A tyrosine on a beta strand, flanked by a lysine and a second tyrosine, was the landmark of this site on a bacterial cytidine deaminase. The site also took in a loop near the start of the chain. Every structure and binding outcome here came from computer prediction, and none was measured experimentally.

Target sequence: MDDLIKNSDYSEIYKELKALLKNSYAPYSEFNVAAAVETEDNRYFYGVNVENISYSLTMCAERIAIFNAVVNGYKKFKRVFILSTSAKPTPPCGACRQVISEFEGNPDIIMFTGEGKYYEKKNITELLPLKFDF

Starting binder: GLMKALVLRKLSDEEIENIVKMNVRDAVVMGYDDGPNILVTFVDDEEIIEDLLEEYGDNVELVEVDESEDPYDVAMRYIDAEEERYEAKKNQ

Folding the sequences together gives this model.
Amino acid sequence: MDDLIKNSDYSEIYKELKALLKNSYAPYSEFNVAAAVETEDNRYFYGVNVENISYSLTMCAERIAIFNAVVNGYKKFKRVFILSTSAKPTPPCGACRQVISEFEGNPDIIMFTGEGKYYEKKNITELLPLKFDF
Amino acid sequence: GLMKALVLRKLSDEEIENIVKMNVRDAVVMGYDDGPNILVTFVDDEEIIEDLLEEYGDNVELVEVDESEDPYDVAMRYIDAEEERYEAKKNQ
């Protein structure tokens, strides 16, 4: 049926994110994002972006996924998955990079493209290489 | 300046997973069920480059590209070309 990534765990996560993408609330940008965080214990927690007319109150999908995991007692993350309405890989924004970096795991960031046929992998340390470290 | 990329073709699913877990950067993977297995990755570590060239032989190609290019766009050039070759082969 679908030309999806052969890695069965990733293909299932892609399907979950695709289904969640319609729940994104992005009336101001029309840029919809869904994200999942995978804990060290192989648990998955999800989020979608939720915009606010006061843009400083907008919450990114990755942050919501992480907070969902933390509320459930999970603070060690090995992967973060991102799907957006963009044709290109959607990296986390600067604030989300900082939030991801707060927790243990130095997770890989998996960015789906090609309607699930491709992904790009970067590690969080590639995206925030000059961490604030005194 | 130039950056170094490795284009790896004809990989099994397990080989892709093992390489992606290595200390490699900007790994772009195509691997859907009825498509070619190809991985493009960018590596600064010469030891990793040497290990991959030795292990995968004719299935790995080392290329140098302009540092100003987007790694994803570079990778997609090789992935698109591989997909075209695969599709042409299917139609024979």
């Amino acid at each position: 049926m679908d030309d999806l990534i052969k890695n069965s765990d990733y293909s299932e996560i892609y399907k979950e994110l695709k289904a969640l993408l319609k729940n994104s609330y992005a009336p101001y940008s029309e840029f919809n994002v869904a994200a999942a965080v995978e804990t060290e214990d192989n648990r998955y927690f999800y989020g979608v972006n939720v915009e606010n007319i006061s843009y400083s109150l907008t919450m990114c999908a990755e942050r919501i996924a992480i907070f969902n995991a933390v509320v459930n007692g999970y603070k060690k993350f090995k992967r973060v998955f991102i799907l957006s309405t963009s044709a290109k890989p959607t990296p986390p924004c600067g604030a989300c990079r900082q939030v991801i970096s707060e927790f243990e795991g130095n997770p890989d960031i998996i960015m789906f493209t090609g309607e699930g046929k491709y992904y790009e992998k970067k590690n969080i340390t590639e995206l925030l290489p000059l961490k604030f470290d005194f | 300046g130039l950056m170094k990329a490795l284009v790896l073709r004809k990989l099994s699913d397990e080989e892709i997973e093992n390489i992606v877990k290595m200390n490699v950067r900007d790994a772009v993977v195509m691997g859907y069920d009825d498509g070619p297995n190809i991985l493009v990755t960018f590596v600064d570590d010469e030891e990793i480059i040497e290990d991959l060239l030795e292990e995968y032989g004719d299935n790995v190609e080392l290329v140098e590209v302009d540092e100003s290019e987007d790694p994803y766009d570079v990778a997609m050039r090789y992935i698109d070309a591989e997909e075209e070759r695969y599709e042409a082969k299917k139609n024979q």

The 92-residue minibinder paired its second strand with the target's Tyr119 and Lys121, and laid its third helix against the landmark, Tyr118. Each step made one swap in the parent, the best design up to that point.

## Step 1: Asp26Leu

The predicted verdict on Asp26Leu was a badly impaired binder. In a binder loop, Asp26 had formed a salt bridge with the target's Lys122, despite lying near the acidic Glu120 and Glu126. Leucine gave no reliable complex, suggesting that the bridge outweighed any repulsion.

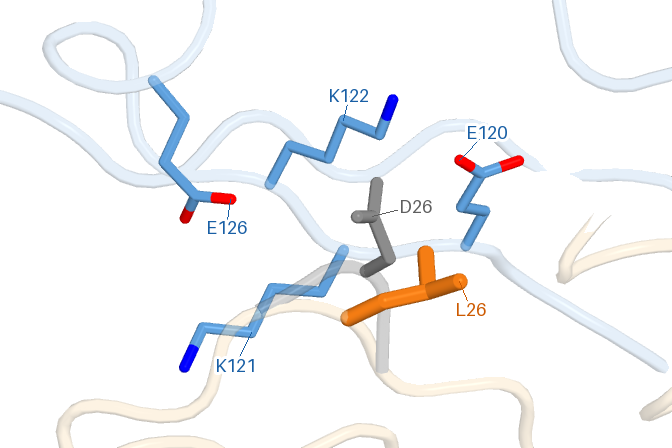
Asp26Leu near the target's Glu120, Lys122 and Glu126, with the old side chain gray, the new one orange and target residues blue. Here and below, any dashes link polar atoms that lie close in one sampled model; only those that persist from model to model count as bonds in the text.

## Step 2: Arg25Met

Arg25Met increased the binder's predicted affinity and entered the parent. The loop arginine had rested against the target's Glu126, whereas methionine only grazed Glu126 and Lys121. Binder Tyr72 also lost contact with the target's Glu120. These contacts did not explain the gain.

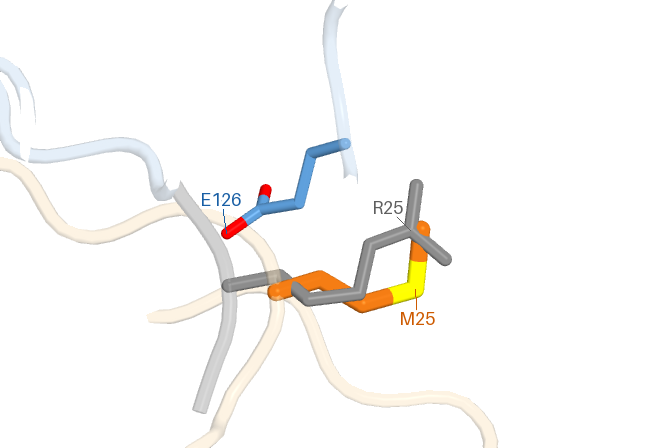
Arg25Met beside the target's Glu126.

## Step 3: Asp13Glu

With Asp13Glu, the binder was expected to bind far worse. Both side chains, on the first helix, touched the target's Lys6, and glutamate added a hydrogen bond to the backbone of Asn7. The loss had no clear explanation, but an extra bond evidently did not guarantee improvement.

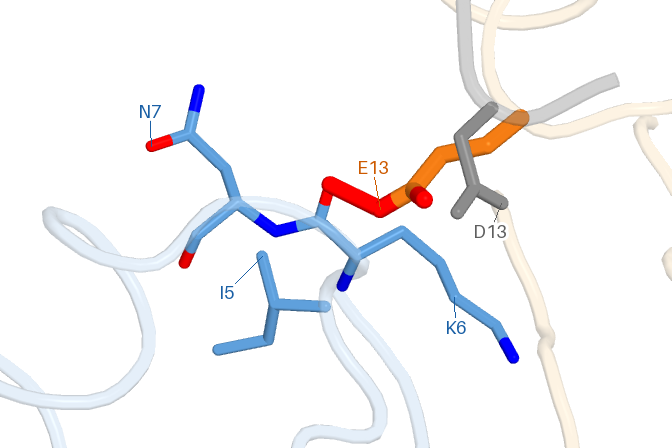
Asp13Glu with the target's Ile5, Lys6 and Asn7.

## Step 4: Asp73Gln

Asp73Gln was predicted to impair binding severely. From the third helix, Asp73 had made a salt bridge with the target's Lys88, and the variant had no dependable pose. Glutamine is polar but neutral, so the missing charge was a likely cause.

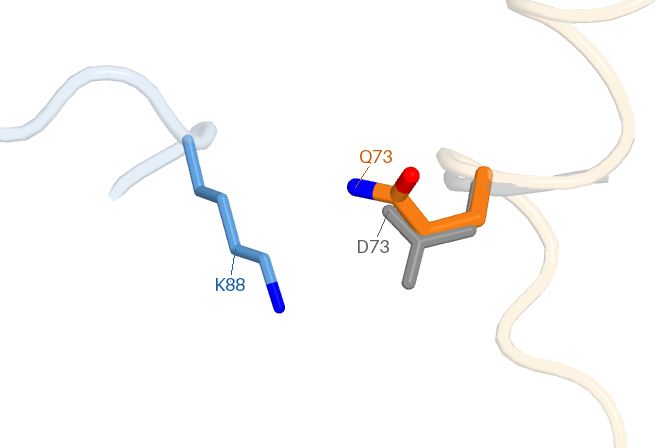
Asp73Gln beside the target's Lys88.

## Step 5: Glu83Pro

Glu83Pro sharply lowered predicted affinity. The binder's Glu83 had hydrogen-bonded to the target's Tyr118, and with proline the binder could not be placed confidently. Proline could not offer that side-chain bond and may also have distorted the third helix.

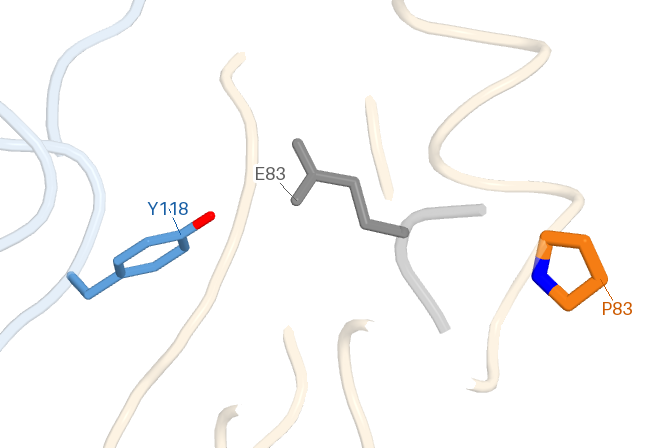
Glu83Pro, laid onto the parent's pose, near the target's Tyr118.

## Step 6: Glu17Trp

Carrying Glu17Trp, the binder was modelled as binding much worse. This first-helix position traded a hydrogen bond to the target's Asn7 for packing against Tyr10 and Arg79, while binder Gly31 gained a backbone bond to the target's Lys117. The bulky ring may have nudged the binder into a poorer fit.

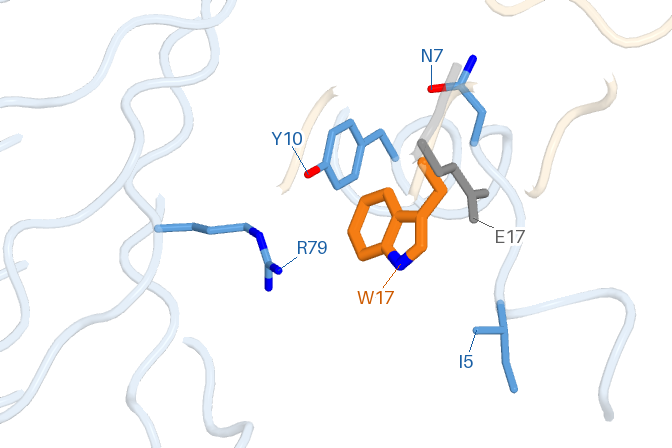
Glu17Trp among the target's Asn7, Tyr10 and Arg79.

## Step 7: Asp34His

For Asp34His, the computed verdict was a greatly weakened binder. The loop aspartate had only brushed the target's Lys6, yet histidine left the pose uncertain. So light a contact explained little, though the negative charge or the loop's shape may have mattered.

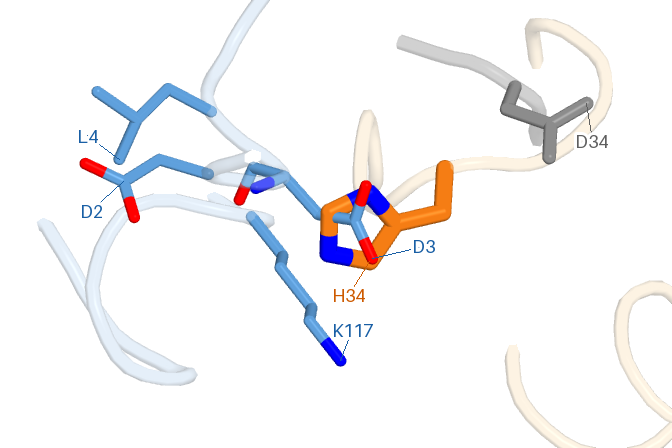
Asp34His, laid onto the parent's pose, near the target's Asp3, Leu4 and Lys117.

## Step 8: Met30Ala

Met30Ala greatly raised predicted affinity and joined Arg25Met in the parent. On the second strand, alanine still touched the target's Tyr118, as methionine had. Elsewhere, binder Asp13 gained a salt bridge and Asp33 a contact with the target's Lys6, and binder Val20 reached the target's Tyr119. The smaller side chain probably let the two surfaces settle closer.

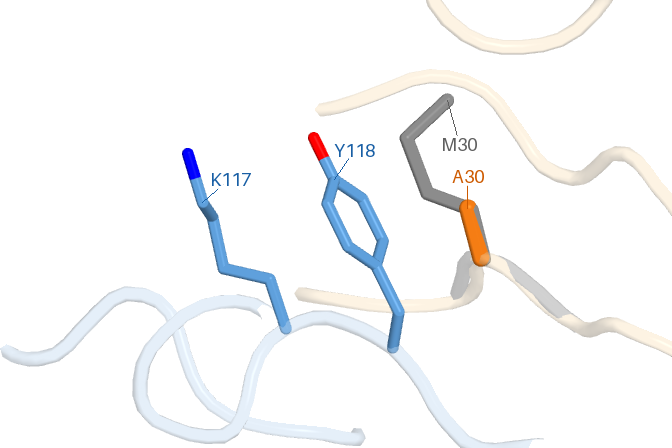
Met30Ala beside the target's Lys117 and Tyr118.

## Step 9: Ile79Gly

With Ile79Gly, far poorer binding was expected. The binder's Ile79 had leaned on the target's Tyr118, and glycine yielded no trustworthy complex. Removing the side chain probably took away hydrophobic cover for the ring and loosened the third helix.

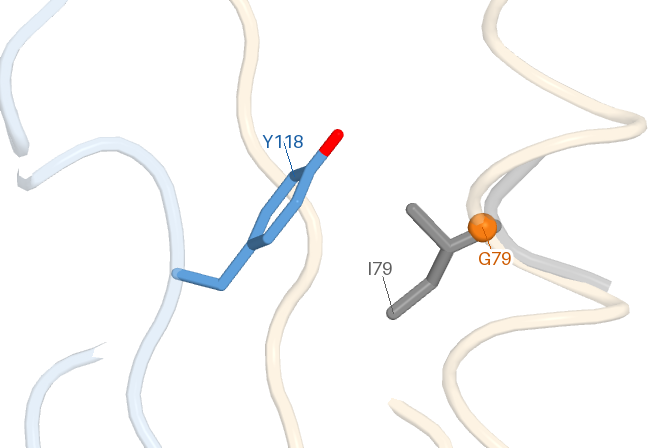
Ile79Gly, laid onto the parent's pose, near the target's Tyr118.

## Step 10: Ala30Leu

Ala30Leu was judged a much weaker binder in the prediction. Leucine kept alanine's contact with the target's Tyr118 and added Lys117. Since both leucine and methionine fared far worse than alanine, this strand position appeared to have little room.

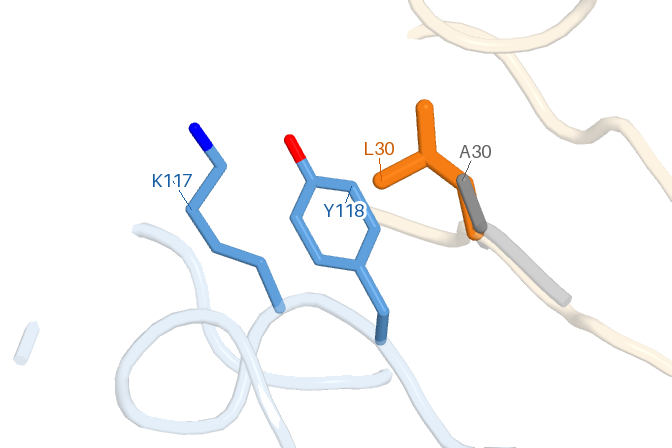
Ala30Leu against the target's Lys117 and Tyr118.

## Step 11: Glu83Arg

Glu83Arg cut predicted affinity steeply. In this parent, Glu83 both touched and hydrogen-bonded to the target's Tyr118, while the variant found no convincing pose. Arginine suits helices but is a poor hydrogen-bond acceptor, which pointed to a need for the acidic group.

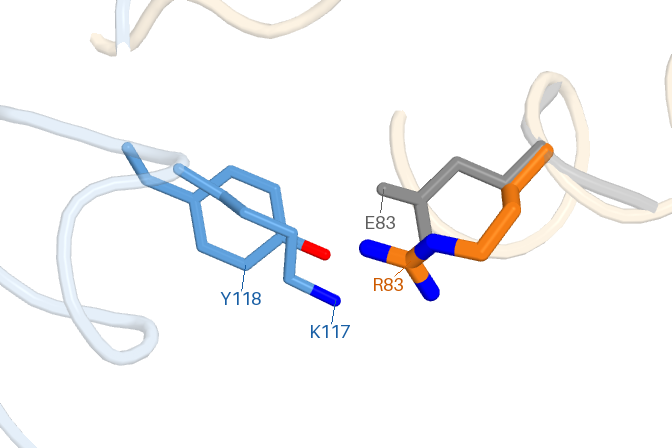
Glu83Arg, laid onto the parent's pose, near the target's Lys117 and Tyr118.

## Step 12: Tyr32Phe

With Tyr32Phe in place, the binder was expected to bind far less well. The loop tyrosine had nestled against the target's Asp3, Leu4, Lys117 and Tyr118, but phenylalanine could not be docked reliably. The hydroxyl seemed important, perhaps suiting these partly polar surroundings, although no hydrogen bond from it was identified.

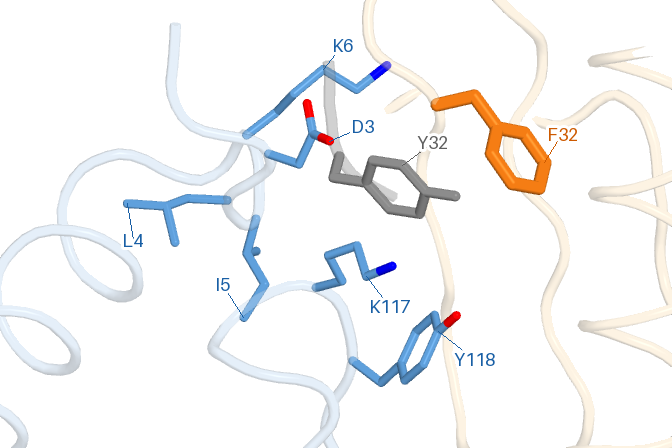
Tyr32Phe, laid onto the parent's pose, near the target's Asp3, Leu4, Lys117 and Tyr118.

## Step 13: Asp26Arg

The prediction for Asp26Arg was a heavily impaired binder. Arginine might have complemented the target's Glu120, but it removed the salt bridge to Lys122, and no credible pose emerged. As with leucine, losing that bridge was the simplest explanation.

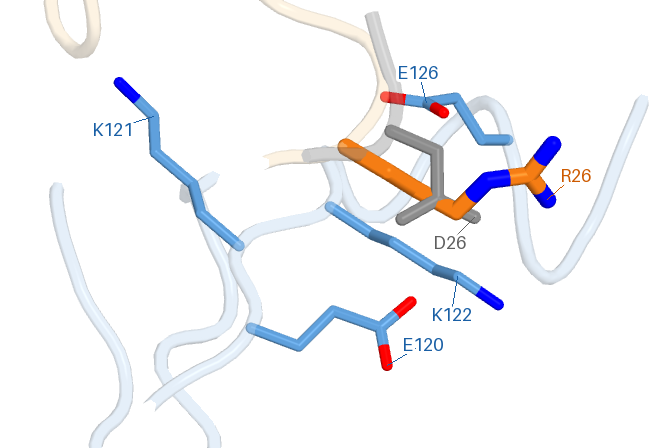
Asp26Arg near the target's Glu120, Lys122 and Glu126.

## Step 14: Val28Lys

Val28Lys caused a large fall in computed affinity. Valine had lain against the target's Glu120, and lysine produced no secure pose despite its complementary charge. A compact, branched side chain probably suited the binder's paired strand better than a long, charged one.

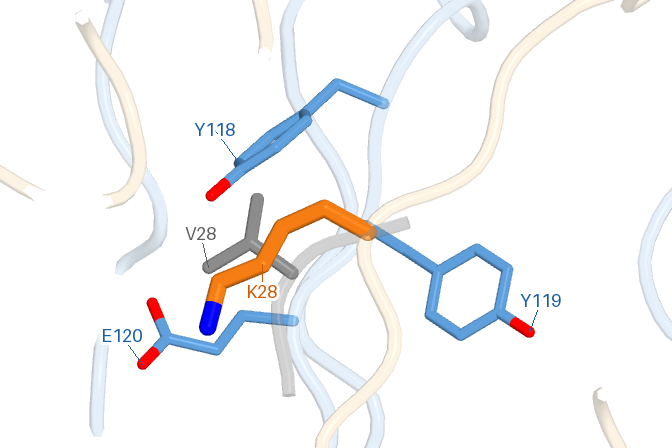
Val28Lys near the target's Tyr118, Tyr119 and Glu120.

## Step 15: Tyr32Trp

Given Tyr32Trp, the binder was predicted to bind much more weakly. Tryptophan abandoned tyrosine's partners for the target's Asn7, Tyr10 and Tyr119, and binder Asp13 and Asn37 lost contacts with the target's Lys6. The larger ring apparently did not fit the original niche.

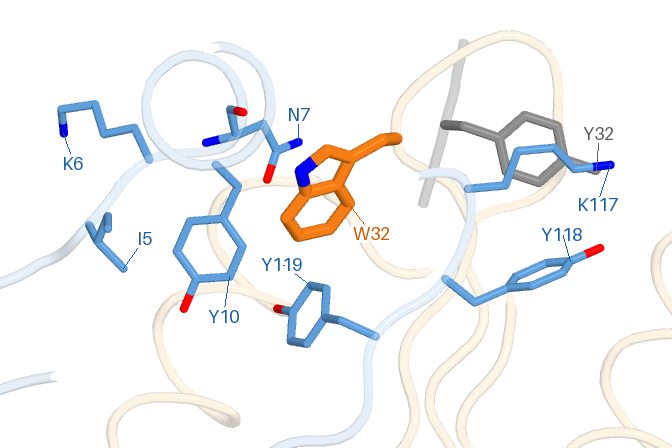
Tyr32Trp among the target's Lys6, Asn7, Tyr10 and Tyr119.

## Step 16: Val29Pro

Val29Pro earned a predicted verdict of far weaker binding. The binder's Val29 had packed against the target's Tyr119 and bonded to it backbone to backbone. Proline lacks an amide hydrogen and fits strands poorly, so broken pairing probably explained why no firm pose was found.

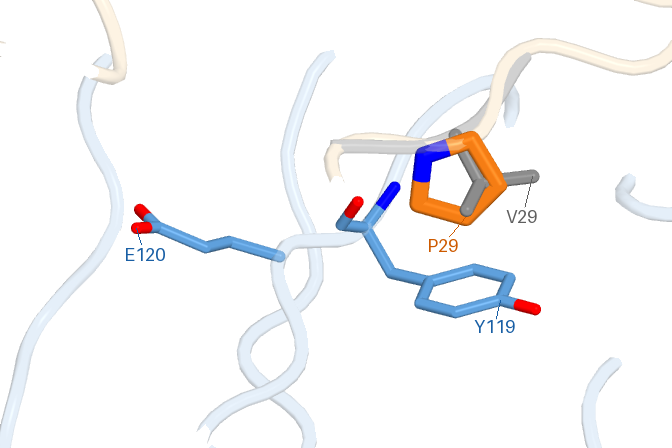
Val29Pro, laid onto the parent's pose, near the target's Tyr119 and Glu120.

## Step 17: Tyr32Leu

Tyr32Leu decreased predicted affinity, plainly but less drastically. Of tyrosine's target partners, leucine kept only Lys117, turning to Asn7, Tyr10, Phe112 and Tyr119. Binder Glu17 and Lys21 gained contacts, but Asp13 lost the target's Lys6 and Val20 lost Tyr119. Hydrophobic packing alone seemed unable to replace tyrosine's fit.

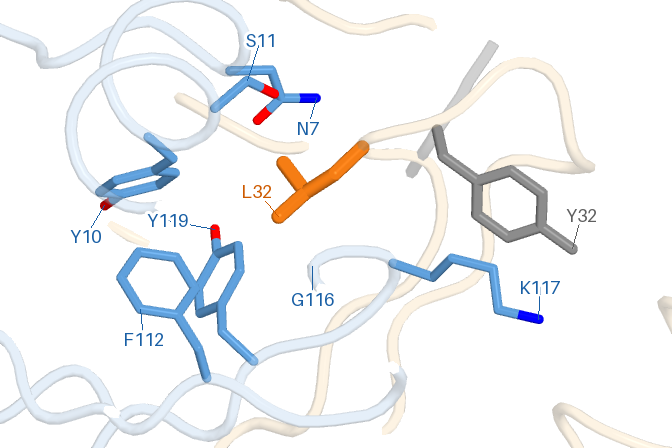
Tyr32Leu among the target's Asn7, Tyr10, Phe112, Lys117 and Tyr119.

## Step 18: Met22Tyr

With Met22Tyr, the binder was expected to bind about as well, and the parent was kept. The loop methionine had made a backbone hydrogen bond to the target's Lys121, whereas tyrosine held no lasting contact. Binder Met25 also lost its bond to Lys121, but Val24 gained one, perhaps compensating.

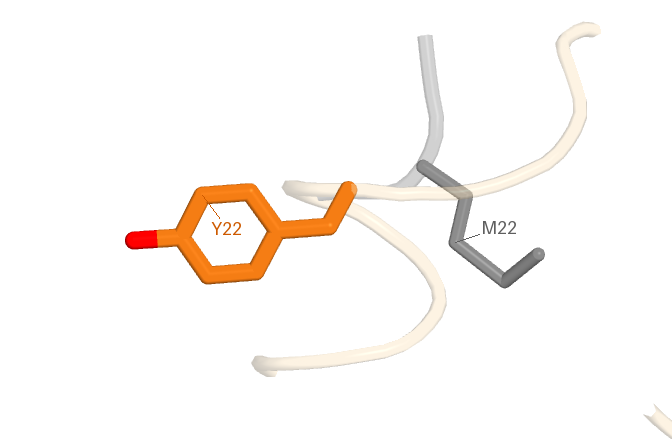
Met22Tyr, with no target residue close enough to be drawn.

## Step 19: Glu83Met

Glu83Met was computed to impair the binder greatly. Methionine scarcely reached the target's Tyr118 and lost the hydrogen bond. Farther off, binder Asp13 and Gly31 lost bonds to the target's Lys6, and Tyr32 lost Asp3. As with proline and arginine, the missing carboxylate was the likely cause.

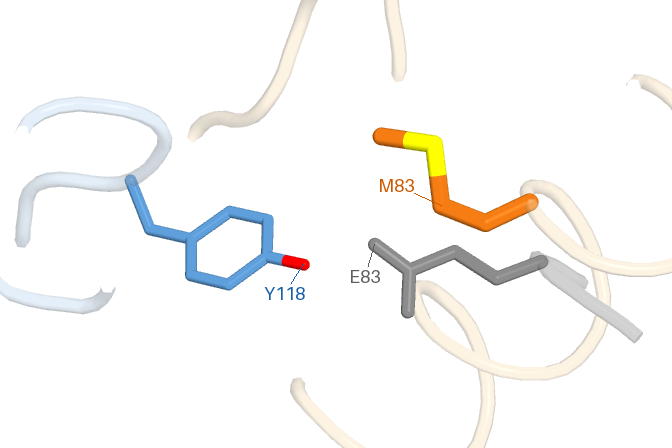
Glu83Met beside the target's Tyr118.

## What the target wanted

The best design carried Arg25Met and Met30Ala. It was predicted to bind far better than the starting binder, with a confidently modelled interface.

Final binder: GLMKALVLRKLSDEEIENIVKMNVMDAVVAGYDDGPNILVTFVDDEEIIEDLLEEYGDNVELVEVDESEDPYDVAMRYIDAEEERYEAKKNQ

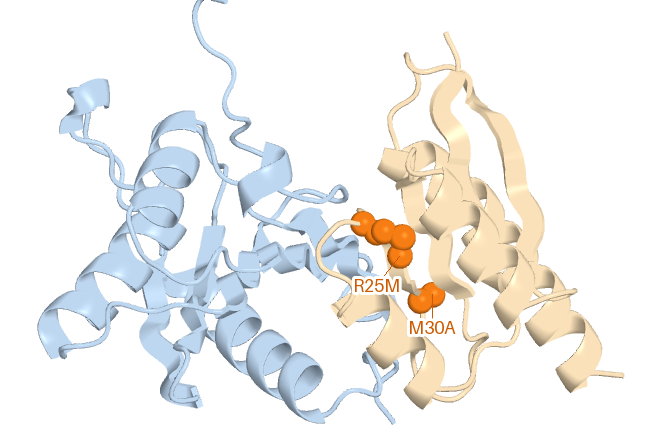
The final complex, with the target pale blue, the binder pale orange and the side chains changed from the start as orange spheres.

The predictions favored an intact binder strand, paired through Ala27 and Val29 with the target's Lys121 and Tyr119, with compact Val28 between them. Around the target's Tyr118, they favored a small side chain at binder position 30, tyrosine at 32, hydrophobic bulk at 79 and a hydrogen-bonding glutamate at 83. Binder aspartates at 13, 26 and 73 matched the target's Lys6, Lys122 and Lys88, respectively. Methionine was preferred to arginine at binder position 25, while position 22 tolerated tyrosine.

The changes to avoid, by these predictions, were removing or reversing the acidic charges, including Asp34, lengthening Asp13, adding bulk at binder positions 17 or 30, replacing Tyr32, and putting proline or glycine into the contacting strand or helix positions tried. New contacts often came with weaker predicted binding when the existing fit was disturbed.